Client: My target is a DUF2508 domain-containing protein: MFFQKKGKLRKEYDDNLIVLLEKVKNEWLRQKRMVEQSVEPSQDVLCSLKIAEAKYFFLLKEAKRRPVKMEQW

The starting design is this nanobody: EVQLVESGGGLVQAGGSLRLSCAASGFIFSINVMGWYRQAPGKQRVVVASIAIAGGTDYPDSVKGRFTISRDNAKNTVYLQMNSLKPEDTAVYYCAKLDYRPDGIIPHWGQGTQVTVSS

Predicted starting complex, target first:
Amino acid sequence: MFFQKKGKLRKEYDDNLIVLLEKVKNEWLRQKRMVEQSVEPSQDVLCSLKIAEAKYFFLLKEAKRRPVKMEQW
Amino acid sequence: EVQLVESGGGLVQAGGSLRLSCAASGFIFSINVMGWYRQAPGKQRVVVASIAIAGGTDYPDSVKGRFTISRDNAKNTVYLQMNSLKPEDTAVYYCAKLDYRPDGIIPHWGQGTQVTVSS
């Protein structure tokens, strides 16, 4: 394993992770609002919400392992 | 209106255990991230456990392995099992609904329950 161009590649990777985290978080929150406003959400909708949440928290744990801090608790 | 009512606090000897309960109402419990916070005298309120709707849990290192958060969506209740208690765990413990927003997390607290760990 070798280092890429120090600083620039790491900053670009960290910025891309931040953007991805925001995208995944916003998708989770969009689905959550749809469920909150629904009278009888289907099982497929509830399953999709659980998946969207799981994607967000998985990526958040990856971001905490790195020096990039998008969000605390 | 979000309502969170904690119970199960009390006085316990060091090394002992307590189980806290939190009854929730006024929101759809099963689709919200829940947590426990604590506030020792003169300190900031800090998170000690969180549980996501898909079942993932998270703990700070200070309580990992000793505290366990769980939830029962049928009863709209979240629990905190606290084992191997230490005097530094003495605090008011707050149940929280963690309202995730694009720009941060807004916790909604209960009134809290006192936990006192004697040496």
């Amino acid at each position: 394993m070798f280092f890429q161009k120090k600083g620039k590649l790491r900053k670009e990777y960290d910025d891309n992770l931040i953007v991805l985290l925001e995208k995944v978080k916003n998708e989770w929150l969009r689905q959550k609002r749809m469920v909150e406003q629904s009278v009888e959400p289907s099982q497929d909708v509830l399953c999709s919400l659980k998946i969207a949440e799981a994607k967000y928290f998985f990526l958040l744990k990856e971001a905490k392992r790195r020096p990039v801090k998008m969000e605390q608790w | 209106e979000v309502q969170l009512v904690e119970s199960g606090g009390g006085l316990v000897q060091a090394g002992g255990s307590l189980r806290l309960s939190c009854a929730a109402s006024g929101f759809i419990f099963s689709i919200n991230v829940m947590g426990w916070y604590r506030q020792a005298p003169g300190k900031q309120r800090v998170v000690v456990a969180s549980i996501a709707i898909a079942g993932g849990t998270d703990y700070p290192d200070s309580v990992k392995g000793r505290f366990t958060i769980s939830r029962d969506n049928a009863k709209n209740t979240v629990y905190l099992q606290m084992n191997s208690l230490k005097p530094e765990d003495t605090a008011v413990y707050y149940c929280a609904k963690l309202d995730y927003r694009p720009d941060g997390i807004i916790p909604h607290w209960g009134q809290g329950t006192q936990v006192t760990v004697s040496s």

How does it sit?

Consultant: Mostly against the target's helices. CDR1 meets target Trp28, Lys32 and their neighbours, CDR2 covers the region around target Glu53 and Phe57, and CDR3 reaches from target Lys25 to the C-terminal Trp73. Numbering is sequential along each chain, not by an antibody scheme. Every structure, gain, loss and neutral effect here is a computational estimate rather than a measurement.

Client: Does mutating the binder's Asn32 to Glu do anything to binding?

Consultant: Yes, it is predicted to weaken it greatly. This CDR1 asparagine hydrogen-bonds to target Lys32, and the variant has no reliable pose. Glutamate could in principle pair with lysine, but nearby target Glu36 may repel it.

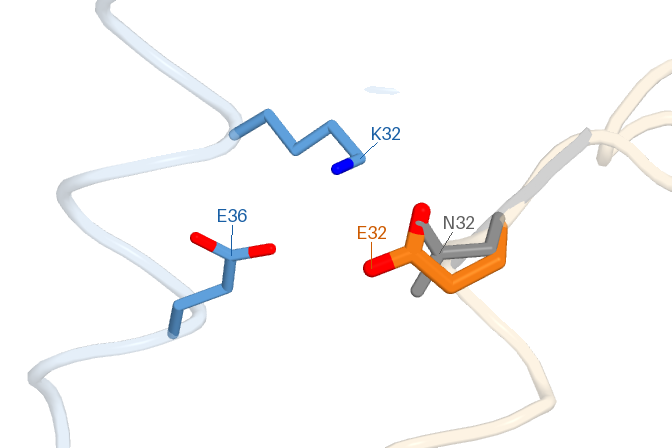
Asn32 (gray) to Glu (orange), overlaid on the earlier pose, with target Lys32 and Glu36 in blue. Each close-up shows one of several predicted models, with close polar atoms joined by dashes; the description keeps to bonds found in a majority of the models.

Client: I'm worried Ile105 to Trp might wreck binding. Should I be?

Consultant: Yes, binding is predicted to worsen sharply. Ile105 in CDR3 rests against target Glu71 and Trp73. With tryptophan no convincing complex emerges, perhaps because its rings are too bulky.

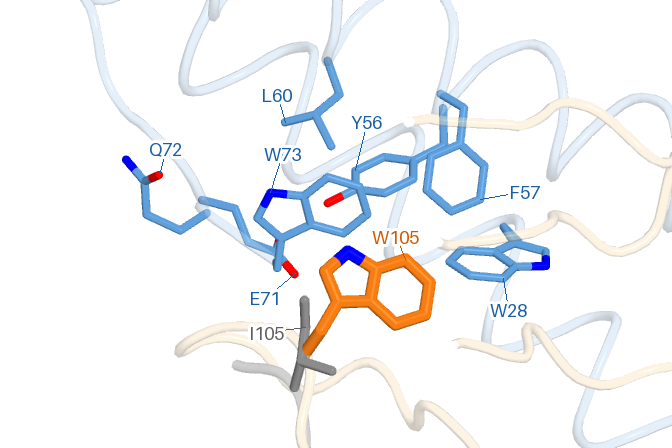
Ile105 to Trp, overlaid on the earlier pose, with target residues including Glu71 and Trp73.

Client: Does the Gly104 to Ser variant bind less or more avidly than the start?

Consultant: More avidly, by prediction, so it becomes the current lead. Either residue at this CDR3 position only grazes target Lys25, though binder Ala52 gains contact with target Glu53. The local contacts don't explain the gain; serine may restrain the loop.

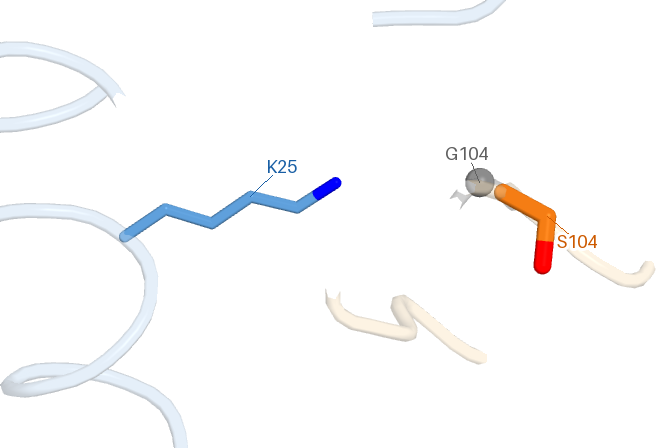
Gly104 to Ser, with target Lys25.

Client: Does Asn32 to Gln make any difference?

Consultant: Yes, modelled binding weakens, so Asn32 stays. The longer amide still hydrogen-bonds to target Lys32 and adds a bond to target Glu36, while framework Val47 picks up target Trp73. Extra contacts need not help. Since glutamate also fares poorly, this site may favor asparagine's shorter reach.

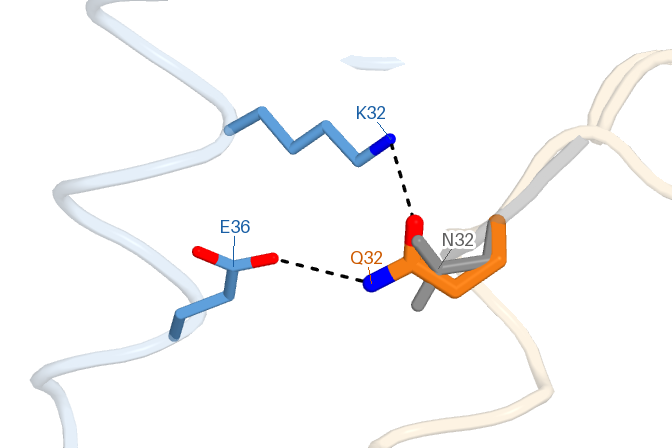
Asn32 to Gln, with target Lys32 and Glu36.

Client: Should I worry about Gly56 to Phe?

Consultant: No, it is expected to enhance binding, and it joins the current lead. Gly56 in CDR2 makes no lasting contact, whereas phenylalanine lies against target Ala54, Phe57 and Phe58. The ring probably buries a hydrophobic patch that glycine leaves uncovered.

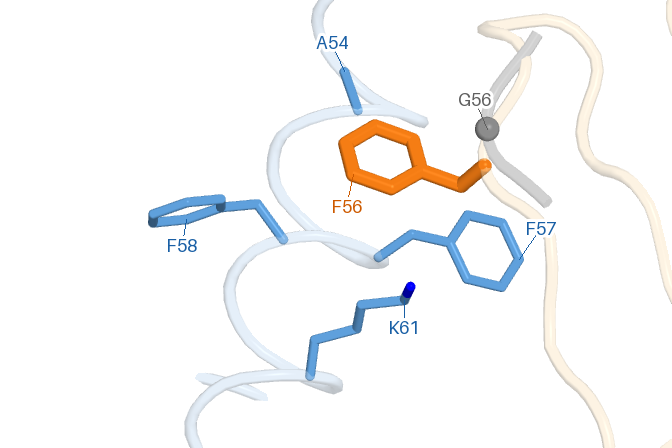
Gly56 to Phe, with target Ala54, Phe57, Phe58 and Lys61.

Client: Would Ser50 to Thr bind less or more avidly than the current lead?

Consultant: About equally, as computed, so Ser50 remains. This CDR2 serine touches target Trp73 in the starting design, but now neither it nor threonine engages the target consistently.

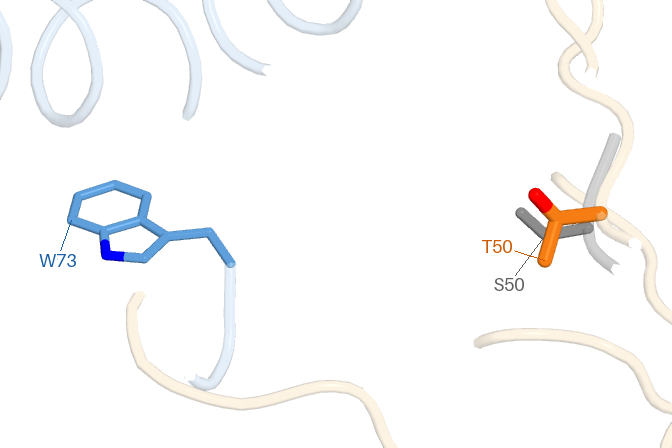
Ser50 to Thr, with target Trp73.

Client: Does Val33 to Phe affect binding at all?

Consultant: Yes, predicted binding falls steeply. Val33 in CDR1 nestles against target Trp28 and Phe57, and the variant cannot be placed with confidence. Those aromatic residues probably leave too little room for another ring.

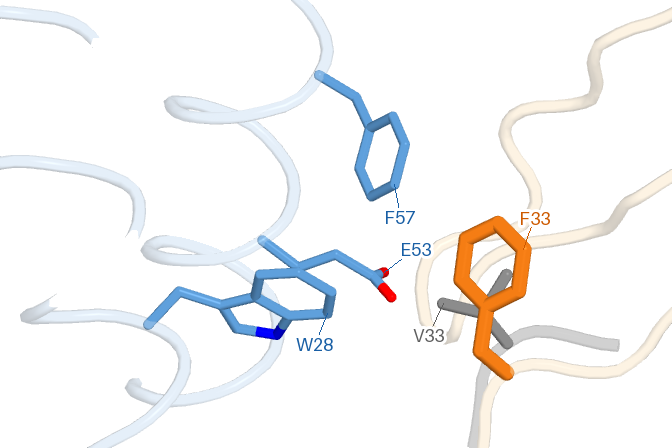
Val33 to Phe, with target Trp28, Glu53 and Phe57.

Client: Could Ile53 to Met spoil binding?

Consultant: No, it is predicted to strengthen it, and the mutation is carried forward. At this CDR2 position both residues touch target Leu49 and Lys50 and make a backbone hydrogen bond to target Glu53. Methionine actually loses the packing against Glu53, so the contacts offer no clear reason, though its flexible chain may fit more comfortably.

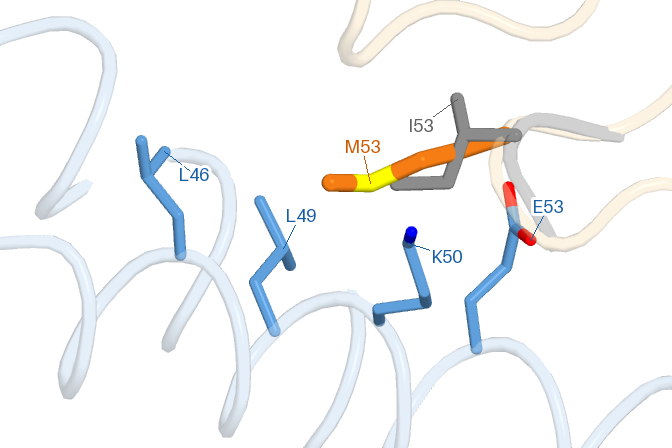
Ile53 to Met, with target Leu46, Leu49, Lys50 and Glu53.

Client: Is binding tighter or looser with Pro102 to Met?

Consultant: Much the same in the prediction, so Pro102 stays. Methionine keeps this CDR3 residue's backbone hydrogen bond to target Lys25 and its contact with Leu29, adding packing on target Glu22, Lys25 and Asn26. However, binder Tyr100 loses touch with target Tyr56, which may offset that.

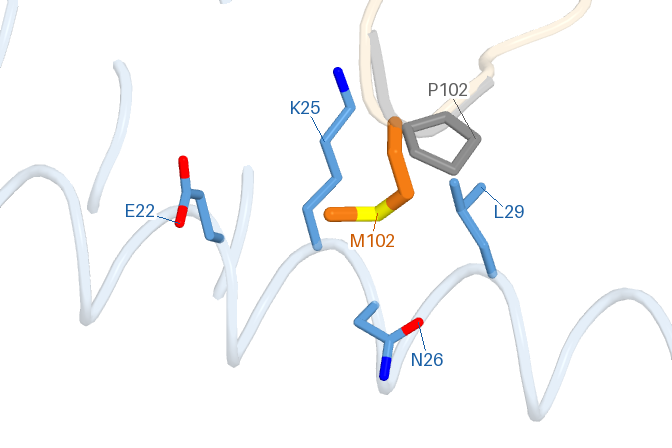
Pro102 to Met, with target Glu22, Lys25, Asn26 and Leu29.

Client: Does Asp103 to Gln do anything?

Consultant: Not really, it is computed to be neutral and isn't kept. Asp103 in CDR3 merely brushes target Lys25, and glutamine adds only a glancing contact with target Gln72.

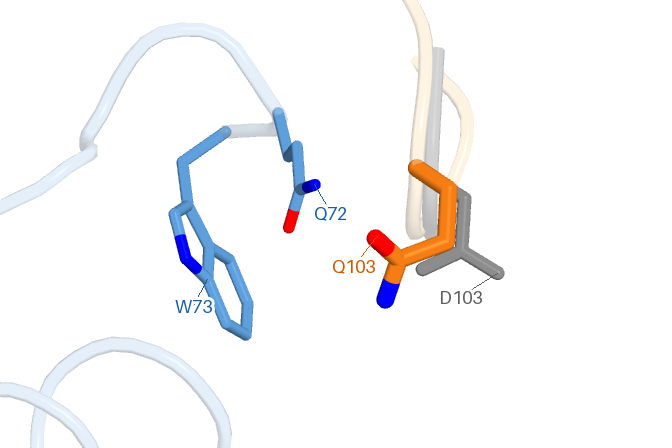
Asp103 to Gln, with target Gln72 and Trp73.

Client: Is Asp103 to Ser cause for concern?

Consultant: No, it seems to leave predicted binding alone, and Asp103 remains. Serine skims target Lys25 just as aspartate does. Together, these variants suggest that the negative charge contributes little.

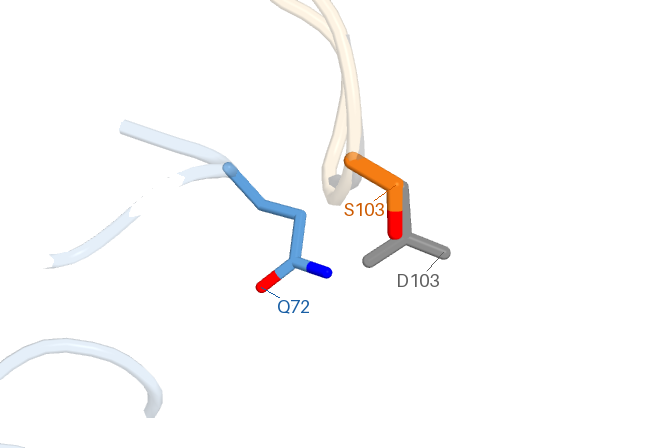
Asp103 to Ser, with target Gln72.

Client: Does Ser104 to Glu bind less or more avidly than the current lead?

Consultant: About equally, as modelled, so Ser104 stays. The faint contact with target Lys25 disappears, and binder Pro102 loses its packing on target Leu29. Glutamate forms no salt bridge, despite the lysine nearby.

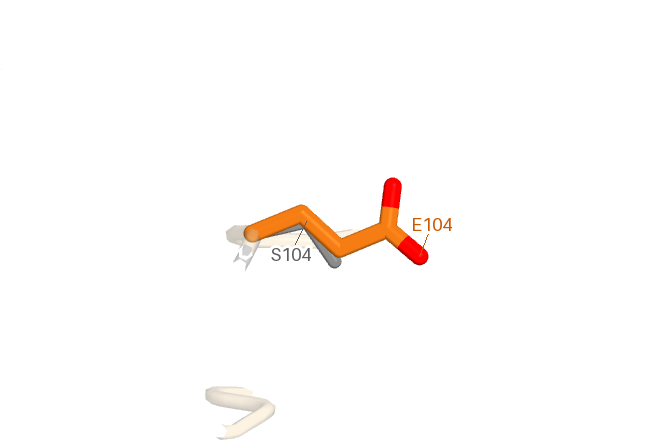
Ser104 to Glu, with no target residue close enough to draw.

Client: Does Ile31 to Glu change binding?

Consultant: Yes, it is predicted to weaken it severely. Ile31 in CDR1 covers target Val35 and Leu49, and the variant finds no dependable binding position. Burying a charge against these nonpolar side chains is probably costly, since glutamate must shed water without gaining a partner.

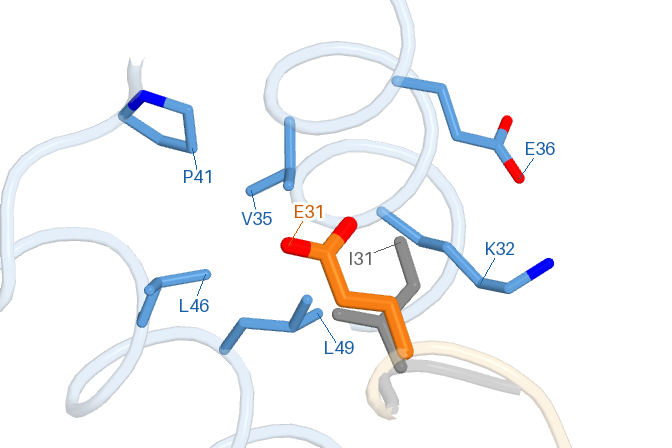
Ile31 to Glu, overlaid on the earlier pose, with target residues including Val35, Glu36 and Leu49.

Client: I'm uneasy about Met53 to Phe. Should I be?

Consultant: No, expected binding is about the same, and Met53 is retained. Phenylalanine preserves the packing on target Leu49 and Lys50 and the backbone bond to target Glu53. This site appears to have room for a ring.

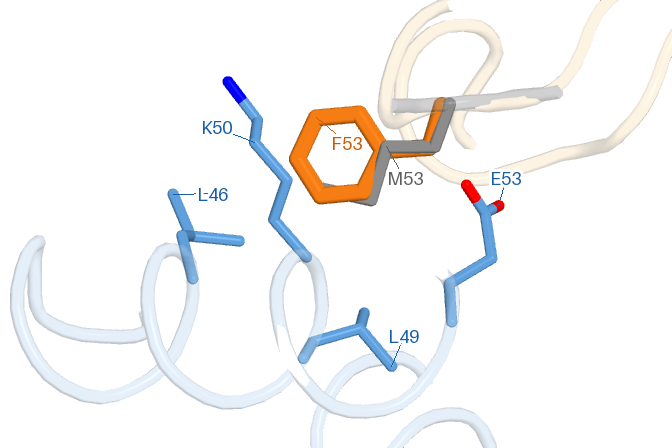
Met53 to Phe, with target Leu46, Leu49, Lys50 and Glu53.

Client: Would Tyr100 to Phe hold the target less or more tightly?

Consultant: About equally, by prediction, so Tyr100 stays. This CDR3 tyrosine lies against target Trp28, Tyr56 and Phe57. Phenylalanine keeps Trp28 and Phe57 but loses Tyr56, and binder Pro102 slips off target Leu29. The hydroxyl seems dispensable.

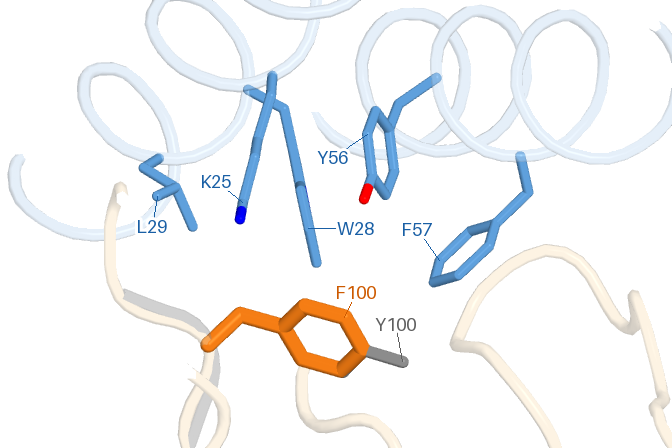
Tyr100 to Phe, with target residues including Trp28, Tyr56 and Phe57.

Client: And does Tyr100 to Arg have any effect?

Consultant: Yes, it lowers predicted affinity. Arginine keeps target Trp28 but trades Tyr56 and Phe57 for Leu29 and Trp73, adding a salt bridge to target Glu71 and a hydrogen bond to the backbone of target Gln72. Its positive charge also approaches target Lys25, and binder Arg101 loses its backbone bond to that lysine. Repulsion and lost aromatic packing probably outweigh the additions.

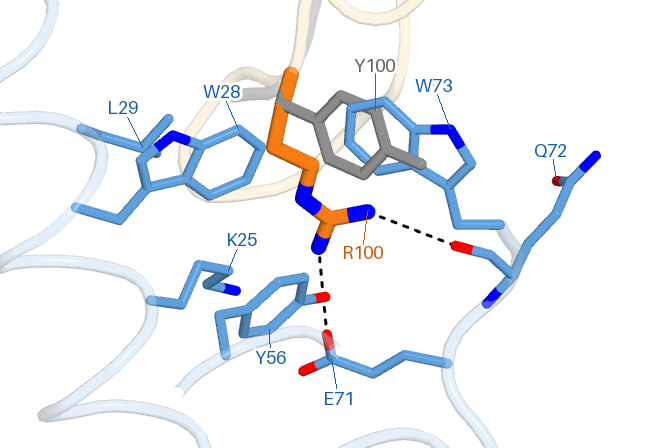
Tyr100 to Arg, with target residues including Lys25, Trp28 and Glu71.

Client: Might Ala52 to Thr damage binding?

Consultant: No, it is modelled as neutral, and Ala52 remains. Threonine keeps this CDR2 position's contact with target Phe57, and both touches and hydrogen-bonds to target Glu53. The new bond may only repay the cost of displacing water.

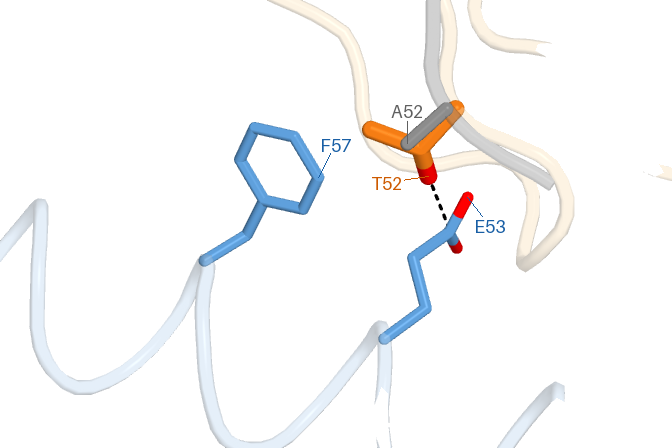
Ala52 to Thr, with target Glu53 and Phe57.

Client: Does Ile28 to Leu bind less or more avidly than the current lead?

Consultant: About equally, as computed, so Ile28 stays. Both isomers lean on target Glu36 from CDR1, suggesting that the exact branching matters little.

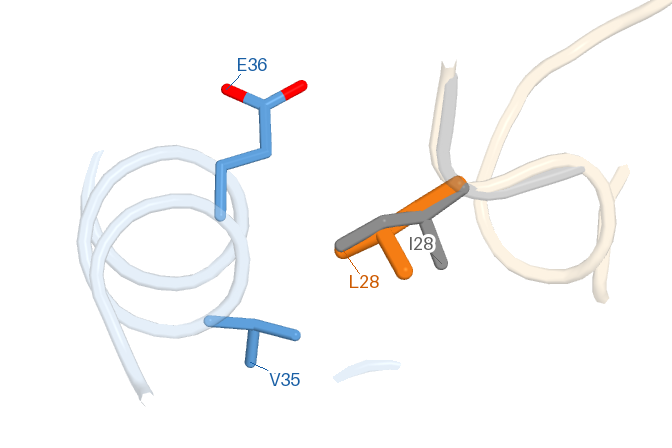
Ile28 to Leu, with target Val35 and Glu36.

Client: Which design ranks highest overall?

Consultant: The one combining Gly104 to Ser, Gly56 to Phe and Ile53 to Met. It is predicted to bind far better than the start, with a confidently modelled interface: EVQLVESGGGLVQAGGSLRLSCAASGFIFSINVMGWYRQAPGKQRVVVASIAMAGFTDYPDSVKGRFTISRDNAKNTVYLQMNSLKPEDTAVYYCAKLDYRPDSIIPHWGQGTQVTVSS

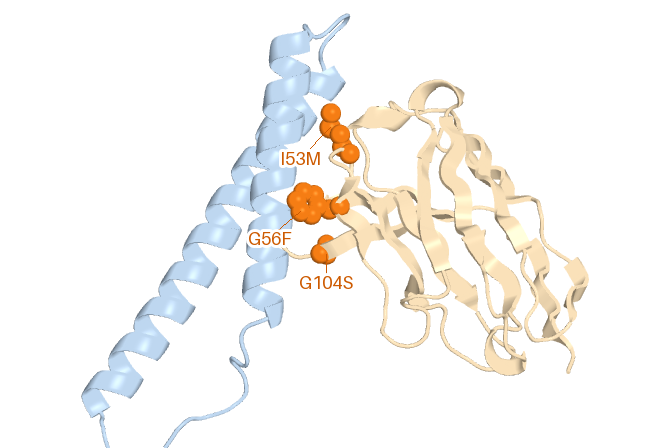
The final complex, with the target pale blue, the binder pale orange and the mutated side chains as orange spheres.

Client: So what does this target want from a binder?

Consultant: The predictions favor well-fitted hydrophobic cover for its helices. That means binder Ile31 on target Val35 and Leu49, a small Val33 on target Trp28 and Phe57, and tyrosine or phenylalanine at binder position 100 against those same rings. In CDR2, they favor Phe56 over target Ala54, Phe57 and Phe58, and methionine or phenylalanine at position 53 against target Leu49 and Lys50.

Among polar contacts, they favor the short amide of binder Asn32 beside target Lys32. The best design also has a salt bridge from binder Asp58 to target Lys64, and backbone hydrogen bonds from CDR2 to target Glu53 and from CDR3 to target Lys25. Serine is preferred to glycine at binder position 104, while positions 28, 50, 52, 102 and 103 tolerate the mutations tried.

On the binder, the predictions argue against glutamate at 31, longer side chains at 32, bulky rings at 33 or 105, and arginine at 100.